# Designing a minibinder against gluconokinase

A surface that mixes charged and hydrophobic side chains sets a binder conflicting tasks. Covering the hydrophobic groups is favorable, but it also strips water from nearby charges, which then need new polar partners. This site on gluconokinase from Paracoccaceae posed that problem, with aspartate, glutamate and arginine lying among leucine and isoleucine.

Target sequence: MQNVTNPSNLCVLVMGPSGVGKSTFAQALANALNANFIEGDDYHPPENRAAMSAGQPLTDEMRMPWLNTLANAVKTSGIGRDTVFTCSALKLRYRDLLRIGIGDLQLLCLSAPRDLIRARMNARQHFMPAELLDSQIEALEIPTSEENPIMLDMSQDLDANIRIAISELTRRQD

Starting design, a minibinder of 77 residues: DDFEDYVLELLEDWDFDDYSYRLARYGNLYKVYLKNPDGTLLFLIRFRRDGDRFYVYSVSGYDYDTNEFFRKRFRRR

Backbone model:
Amino acid sequence: MQNVTNPSNLCVLVMGPSGVGKSTFAQALANALNANFIEGDDYHPPENRAAMSAGQPLTDEMRMPWLNTLANAVKTSGIGRDTVFTCSALKLRYRDLLRIGIGDLQLLCLSAPRDLIRARMNARQHFMPAELLDSQIEALEIPTSEENPIMLDMSQDLDANIRIAISELTRRQD
Amino acid sequence: DDFEDYVLELLEDWDFDDYSYRLARYGNLYKVYLKNPDGTLLFLIRFRRDGDRFYVYSVSGYDYDTNEFFRKRFRRR
Repeated sequence: MQNVTNPSNLCVLVMGPSGVGKSTFAQALANALNANFIEGDDYHPPENRAAMSAGQPLTDEMRMPWLNTLANAVKTSGIGRDTVFTCSALKLRYRDLLRIGIGDLQLLCLSAPRDLIRARMNARQHFMPAELLDSQIEALEIPTSEENPIMLDMSQDLDANIRIAISELTRRQD
Repeated sequence: DDFEDYVLELLEDWDFDDYSYRLARYGNLYKVYLKNPDGTLLFLIRFRRDGDRFYVYSVSGYDYDTNEFFRKRFRRR
């Protein structure tokens, strides 16, 4: 048996439904931490993108290759540097698949009222129809204390949420 | 380390003595990551602590050859 100890670069997963503000928040956080930023949606194969544009929810089978590719990219990014990455990661099994591929994660769970998410989607012209948002909200398994999440309310100001995240991430490193 | 000693005993009981492992802890959250020798079957095992004893709370596993995910949750004994 062999114990493998990894150096503790910070690896932050920013999760939540589409339209909640993951990419904007994660980019700002990565900048504040001087960390690498990885956009999880960039790693979808074309068939997943087509399904999402057509309003079709992704199956678990469709998610597995995407999540594995993303995990490999994040693990590589984490060699010698902190990383902040985005993934909706709505189910515990997706988050554990990412943990298995990457290692331990600091989990930031973004939430917002449904009406706010819909307003943000309408303003930004995204490829995800409103029916897909409803399916994501329905599928969301909110992280429990088992996952030790940082919960952020995206109805709050961006700068306030960044300060909360940095304060909590710093406290956890003590 | 009493957690590592417990894990090593558990791995022998499960006949996983050729697996590599990595321990992780944050407060009362205890975890081990396991990898079989060829790196194709991986597990994340979560433990709860009750006094001086540990027990398995959940197992998540992934088989890279089949792309299958498995998760099982256990009640405290």

All structures and effects on binding here were computed by a structure prediction model, so they are plausible guesses rather than measurements.

The starting binder laid a five-stranded sheet against the target's helices and loops, while its own helix and first strand met the target's N-terminus. Each new design made one replacement in the best design so far and was compared with it.

## The face of the binder's sheet

Ser60→Tyr, in the binder's fourth strand, was predicted to bind much more weakly than the starting design. The serine had rested against the target's Asp96 and formed a hydrogen bond with it. With tyrosine, the binder could not be placed reliably on the target. Both side chains carry a hydroxyl, but tyrosine holds it at the far end of a large ring, which probably could not fit where the sheet came so close to the aspartate.

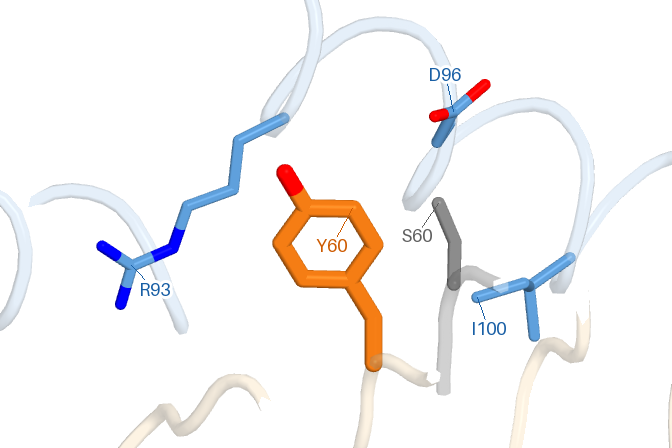
Ser60→Tyr near the target's Arg93, Asp96 and Ile100, with the old side chain in gray, the new one in orange and target residues in blue. Throughout, dashed lines are the polar contacts of just the one model drawn; some don't hold up in repeat predictions, and the text doesn't count them.

Ala24→Asp, in the first strand, also gave a design predicted to bind far more weakly. The alanine had only grazed the target's Asp104, and the variant had no dependable bound arrangement. Charge repulsion was the likely cause, since the replacement brought a carboxylate toward one already on the target.

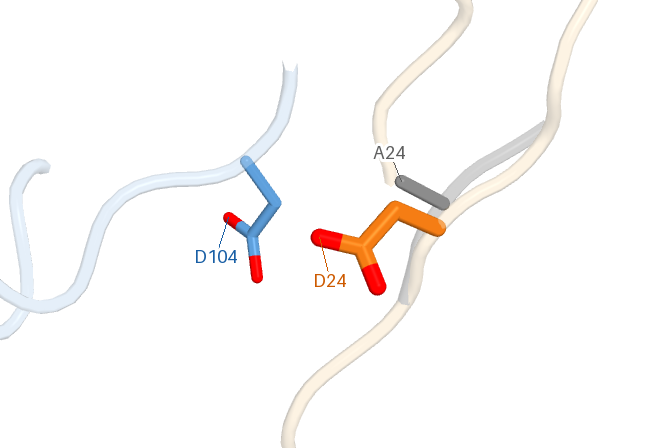
Ala24→Asp beside the target's Asp104.

With Leu29→Ala in the second strand, predicted binding became much weaker. The leucine had lain against the target's Glu146, whereas the alanine design could not be docked with confidence. Even a charged residue such as glutamate offers methylene groups for packing, and alanine may have been too short to reach them.

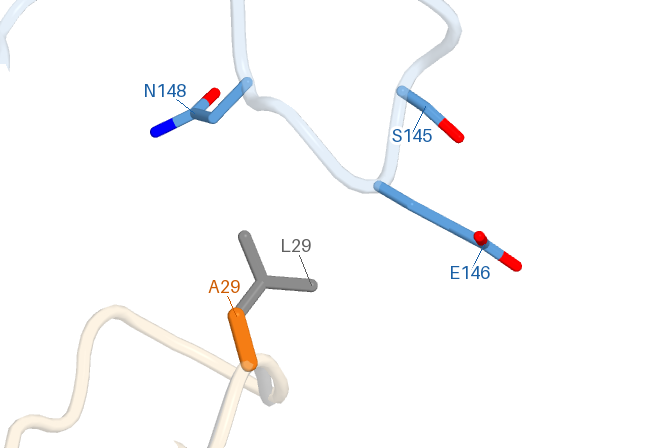
Leu29→Ala with the target's Ser145, Glu146 and Asn148.

Tyr33→Ile, farther along that strand, was predicted to bind much more weakly. The tyrosine had covered the target's Arg99, Gly103 and Asp104 and made a hydrogen bond to Asp104. No trustworthy complex emerged for the variant. Isoleucine suits a strand but has neither a flat ring nor a hydroxyl, and either loss could have mattered.

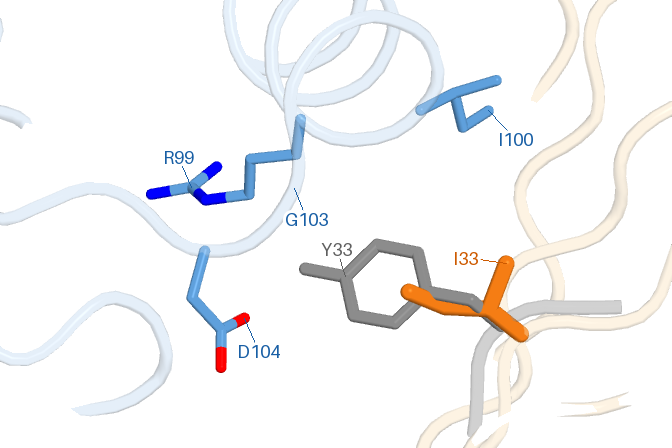
Tyr33→Ile, laid onto the earlier design's pose, with the target's Arg99, Ile100, Gly103 and Asp104.

The design carrying Phe69→Lys in the fifth strand was expected to bind far more weakly. The phenylalanine had pressed against the target's Arg93 and Asp96, and without it the binder's placement became uncertain. Lysine could in principle pair with the aspartate, but it removed a broad packing surface and brought positive charge near the arginine, which probably outweighed any attraction.

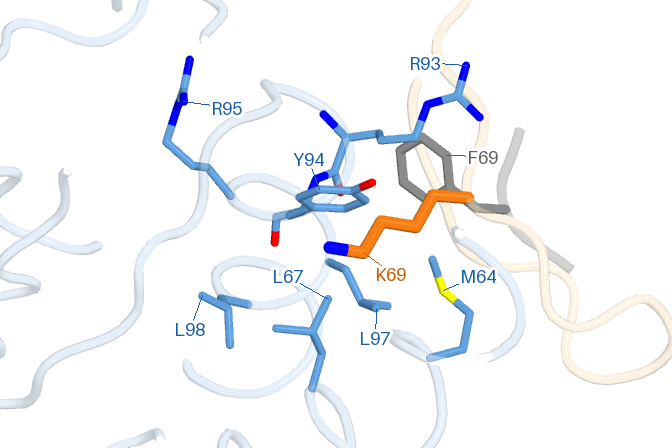
Phe69→Lys, laid onto the earlier design's pose, among target residues including Met64, Arg93 and Leu97.

Leu44→Ala, in the third strand, weakened predicted binding sharply. The leucine had nestled against the target's Arg99 and Ile100, while the variant found no convincing position. A methyl group presumably left a gap beside the isoleucine and the arginine's hydrocarbon stem. The starting design remained the best so far.

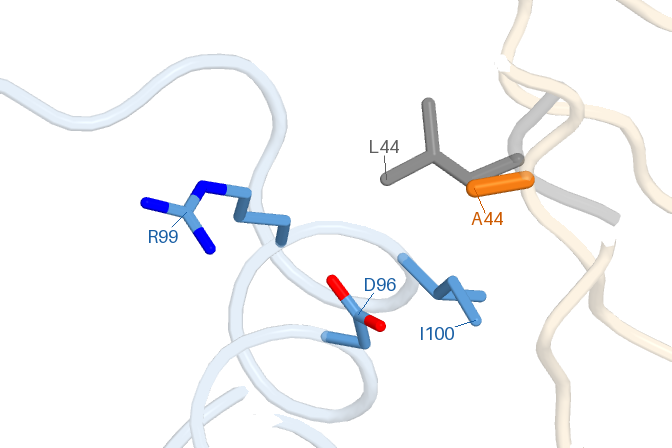
Leu44→Ala facing the target's Asp96, Arg99 and Ile100.

## The target's N-terminus

Tyr19→Ile, in the loop before the binder's first strand, was predicted to bind more weakly. The tyrosine had scarcely reached the target's Met1 and Gln2, whereas the isoleucine packed against Met1 and made a backbone hydrogen bond with Gln2. The binder's Arg73 also gained a salt bridge to the target's Glu146.

However, the binder's Asp17 lost its backbone hydrogen bond to Met1, and its Tyr62 lost both a hydrogen bond to the target's Asn68 and contact with Ile100. Those losses may have outweighed the local gains, and the replacement was not kept.

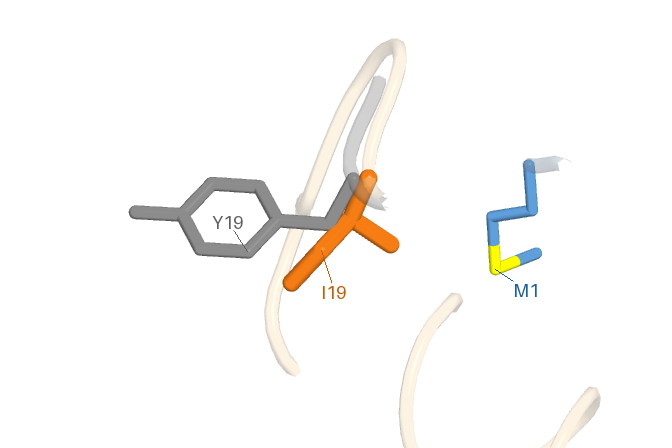
Tyr19→Ile next to the target's Met1.

## Around the target's Asp96 and Ile100

Leu42→Asn, in the third strand, was predicted to bind much more tightly. Asparagine lay against the target's Ile100 just as leucine had, and the binder's Arg73 gained a salt bridge to the target's Glu146. That bridge had also appeared with Tyr19→Ile, so the contacts did not readily explain so large a gain. Perhaps a small polar side chain suited a partly exposed position. This became the best design so far, and Asn42 was carried forward.

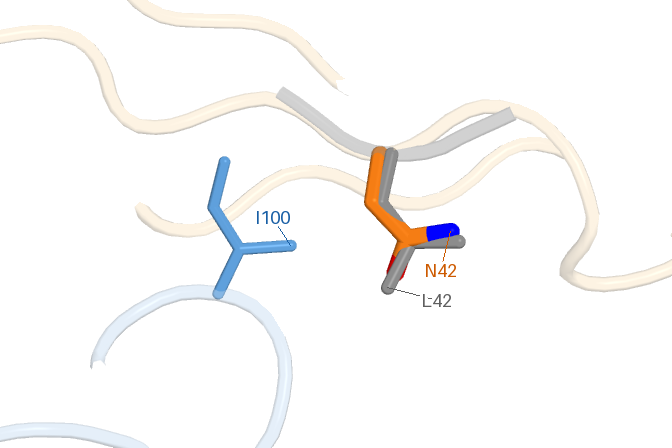
Leu42→Asn beside the target's Ile100.

On that new background, Arg46→Asn in the same strand weakened predicted binding. The arginine had formed a salt bridge with the target's Asp96 while sitting near the like charge of its Arg99. Asparagine made no lasting contact with the target, although the binder's Arg22 gained a salt bridge to Asp104. The long reach to an acidic partner was apparently worth the nearby repulsion, and Arg46 stayed.

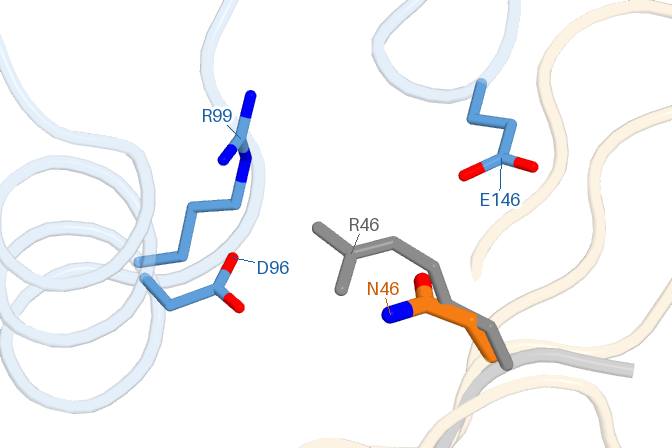
Arg46→Asn with the target's Asp96, Arg99 and Glu146.

The design with Tyr62→Trp in the fourth strand was predicted to bind more weakly. Tyrosine had touched the target's Asn68, Leu97 and Ile100, with a hydrogen bond to Asn68. Tryptophan kept Leu97 and Ile100 but exchanged Asn68 for Met64. Elsewhere, the binder's Leu29 reached the target's Asn148, and its Ser58 hydrogen-bonded to Glu146. These additions seemingly did not repay the loss of the tyrosine's polar contact.

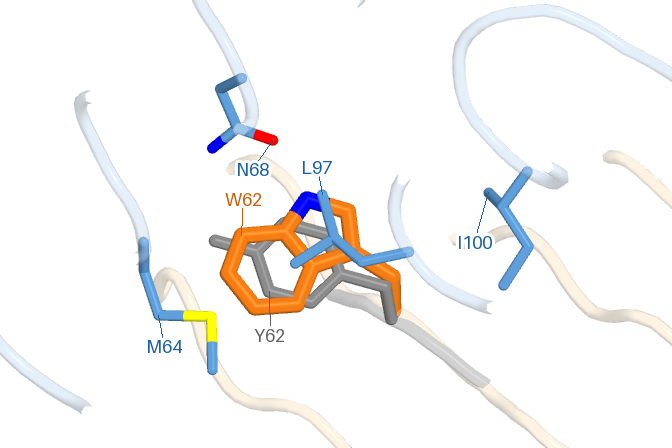
Tyr62→Trp among the target's Met64, Asn68, Leu97 and Ile100.

## The margins of the contact surface

Ser58→Lys, also in the fourth strand, was predicted to bind far more weakly. The serine had only brushed the target's Glu146, and the lysine design yielded no reliable complex. Opposite charges alone were evidently not enough. Lysine may have been too long for the space, or repelled by the binder's own arginines already gathered around that glutamate.

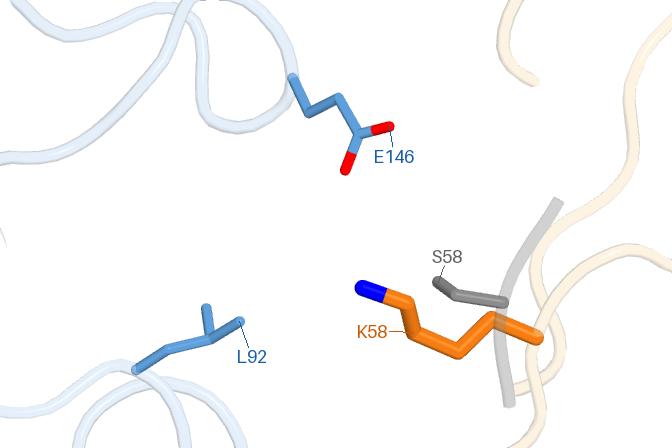
Ser58→Lys near the target's Leu92 and Glu146.

Tyr26→His, in the first strand, left predicted binding about the same. The tyrosine had leaned on the target's Asn148 and hydrogen-bonded to Arg171, while histidine merely skimmed Asp104, Gln106 and Asn148. The binder's Tyr64 gained contact with the target's Asn68, and its Arg22 lost contact with Val4. The bond to Arg171 thus seemed dispensable, but histidine offered no advantage and was not adopted.

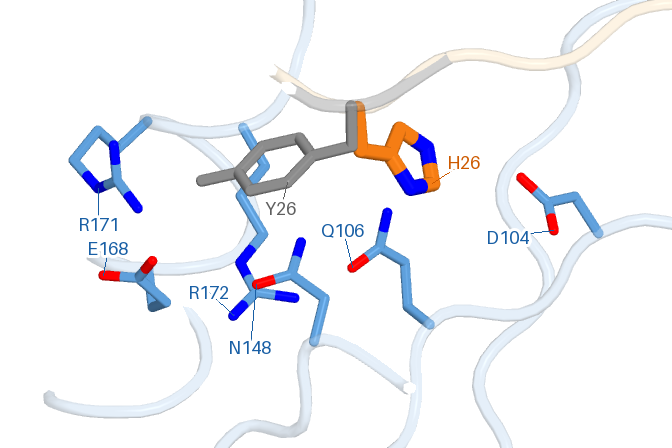
Tyr26→His with target residues including Asp104, Gln106, Asn148 and Arg171.

With Asn67→Tyr in the fifth strand, the binder was expected to bind much more weakly. The asparagine had made only glancing contact with the target's Met64 and Asn68, and the variant's position was left unresolved. Such light contacts did not explain the loss, though there may have been no room for an aromatic ring.

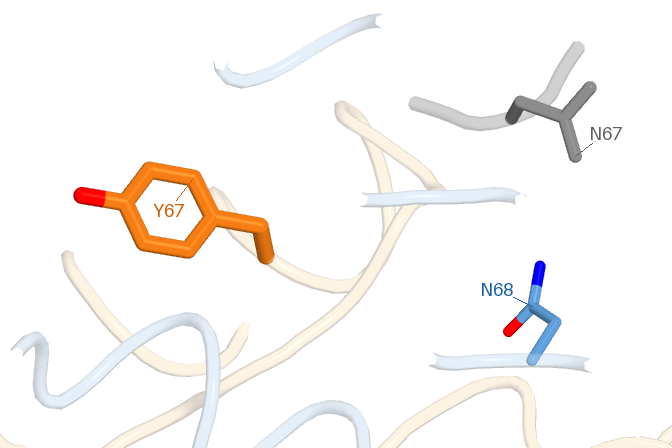
Asn67→Tyr, laid onto the earlier design's pose, beside the target's Asn68.

Leu23→Ile, in the first strand, was predicted to bind about as tightly as the best design so far. Both isomers hardly touched the target's Asn3, and the only new contact was between the binder's Leu29 and the target's Asn148. A conservative replacement so far from most of the target plausibly had little to alter. Leu23 was retained.

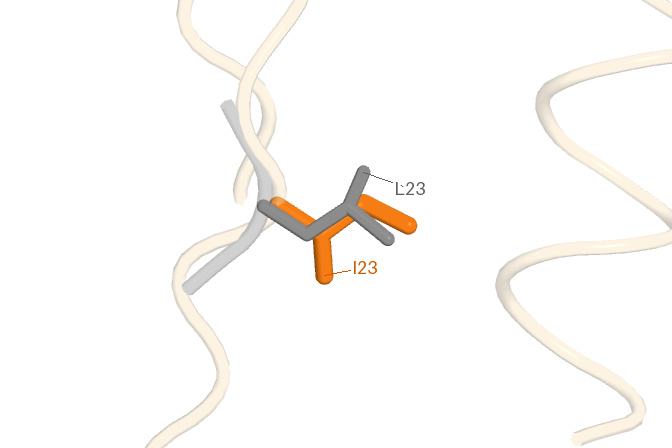
Leu23→Ile, with no target residue close enough to be drawn.

## The target's carboxylates and their surroundings

Ala24→Ser, in the first strand, was predicted to bind more tightly. Where alanine had only grazed the target's Asp104, serine formed a hydrogen bond with it. The binder's Tyr33 also gained a hydrogen bond to the Asp104 backbone, and its Leu29 shifted from the target's Glu146 to Asn148.

Together with Ala24→Asp, this suggested that polarity alone was not what the position needed: a small neutral donor complemented the carboxylate, while another acid opposed it. The design with Ser24 and Asn42 became the best so far.

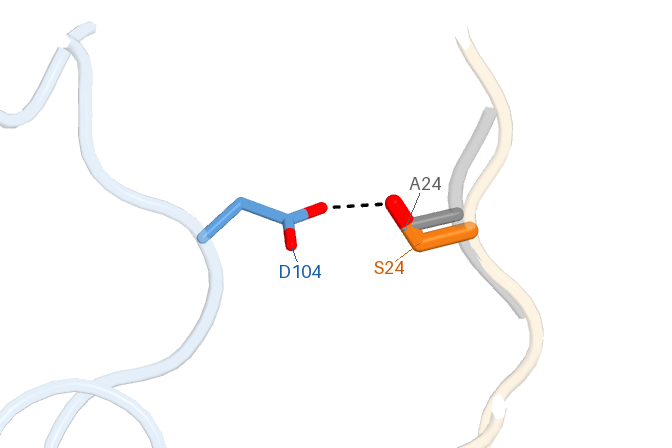
Ala24→Ser beside the target's Asp104.

Arg46→Lys, in the third strand of that design, was predicted to bind far more weakly. Here the arginine had formed salt bridges with the target's Asp96 and Glu146 and also packed against Glu146. Lysine kept the bridges and avoided the target's Arg99, but lost the packing.

Other contacts shifted too. The binder's Tyr33 lost its bond to the Asp104 backbone, Tyr26 traded contact with the target's Arg172 for a hydrogen bond to Asn148, Leu29 returned to Glu146, and Leu44 reached Asp96. These exchanges did not fully explain why lysine cost so much. Since asparagine had also fared worse, arginine's length and flat guanidinium group probably mattered beyond its charge.

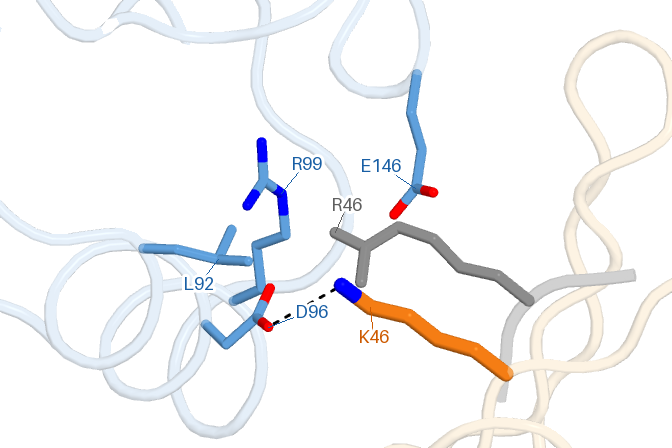
Arg46→Lys with the target's Leu92, Asp96, Arg99 and Glu146.

Tyr62→Trp, now made in the presence of Ser24, was again predicted to bind more weakly. The tyrosine had hydrogen-bonded to the target's Asn68 and rested on Leu97. Tryptophan covered Met64, Leu97 and Ile100 but gave up the hydrogen bond, and the binder's Tyr64 lost contact with Ile100. The same result on two backgrounds suggested that a well-placed hydroxyl served this spot better than a larger ring.

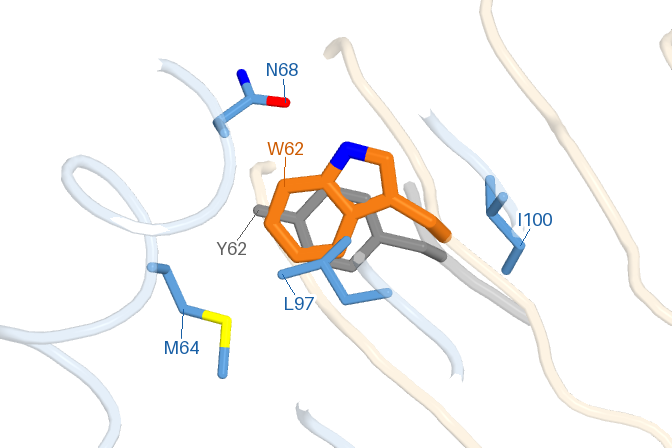
Tyr62→Trp with the target's Met64, Asn68, Leu97 and Ile100.

Leu29→Phe, in the second strand, made no appreciable difference to predicted binding. Leucine had contacted the target's Asn148, whereas phenylalanine lay against Ser145 and Glu146. The binder's Tyr26, Tyr33 and Leu44 changed contacts as they had with Arg46→Lys, and its Arg46 lost packing against Glu146. Set beside Leu29→Ala, the result implied a need for hydrophobic bulk more than for one exact shape. Leucine stayed.

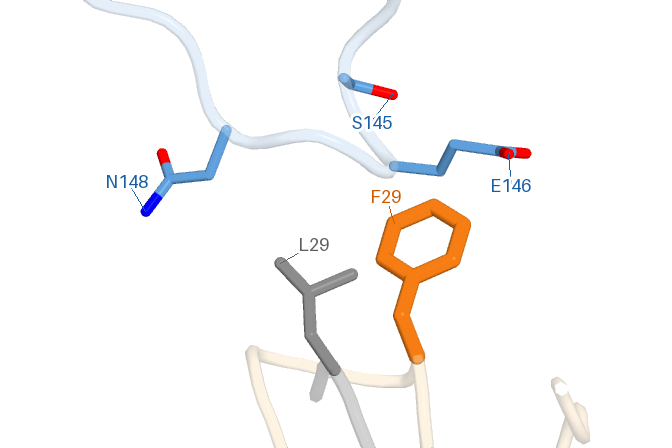
Leu29→Phe near the target's Ser145, Glu146 and Asn148.

## The interface as a whole

The best design overall combined Leu42→Asn and Ala24→Ser. It was predicted to bind much more tightly than the starting design, with a confidently modelled interface.

Final sequence: DDFEDYVLELLEDWDFDDYSYRLSRYGNLYKVYLKNPDGTLNFLIRFRRDGDRFYVYSVSGYDYDTNEFFRKRFRRR

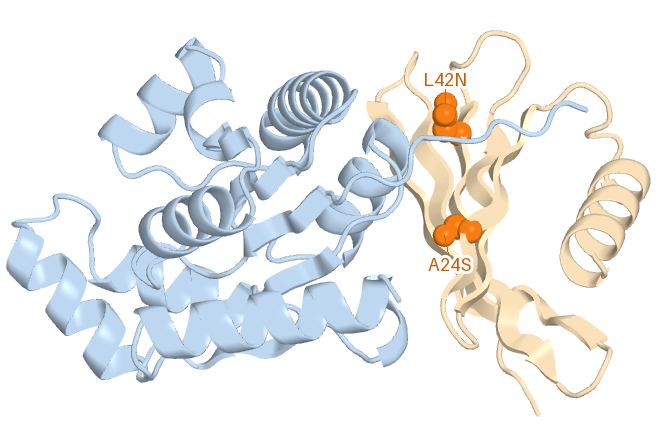
The whole final complex, with the target in pale blue, the binder in pale orange and the side chains changed by Ala24→Ser and Leu42→Asn as orange spheres.

The predictions favored a binder that met the target's carboxylates with partners of suitable size and shape. On the binder, that meant a small Ser60 at Asp96, Ser24 and Tyr33 donating hydrogen bonds to Asp104, and Arg46 spanning Asp96 and Glu146. Around them, the predictions favored substantial hydrophobic side chains at binder positions 29, 44 and 69, tyrosine at 62 to reach the target's Asn68, and asparagine over leucine at 42. The binder's Lys31 and Arg71 supplied further salt bridges and its Tyr21 paired with the target's N-terminal backbone, although no replacement tested them.

Binder positions 23 and 26 tolerated the replacements tried. The predictions disfavored an acid facing the target's Asp104, alanine in place of the packing leucines, isoleucine at 19 or 33, and the larger side chains tried at 58, 60, 62 and 67. They also disfavored lysine at 46, 58 and 69, even though each position lay beside an acidic target residue, which suggested that a complementary charge helped here only when the side chain carrying it also fitted.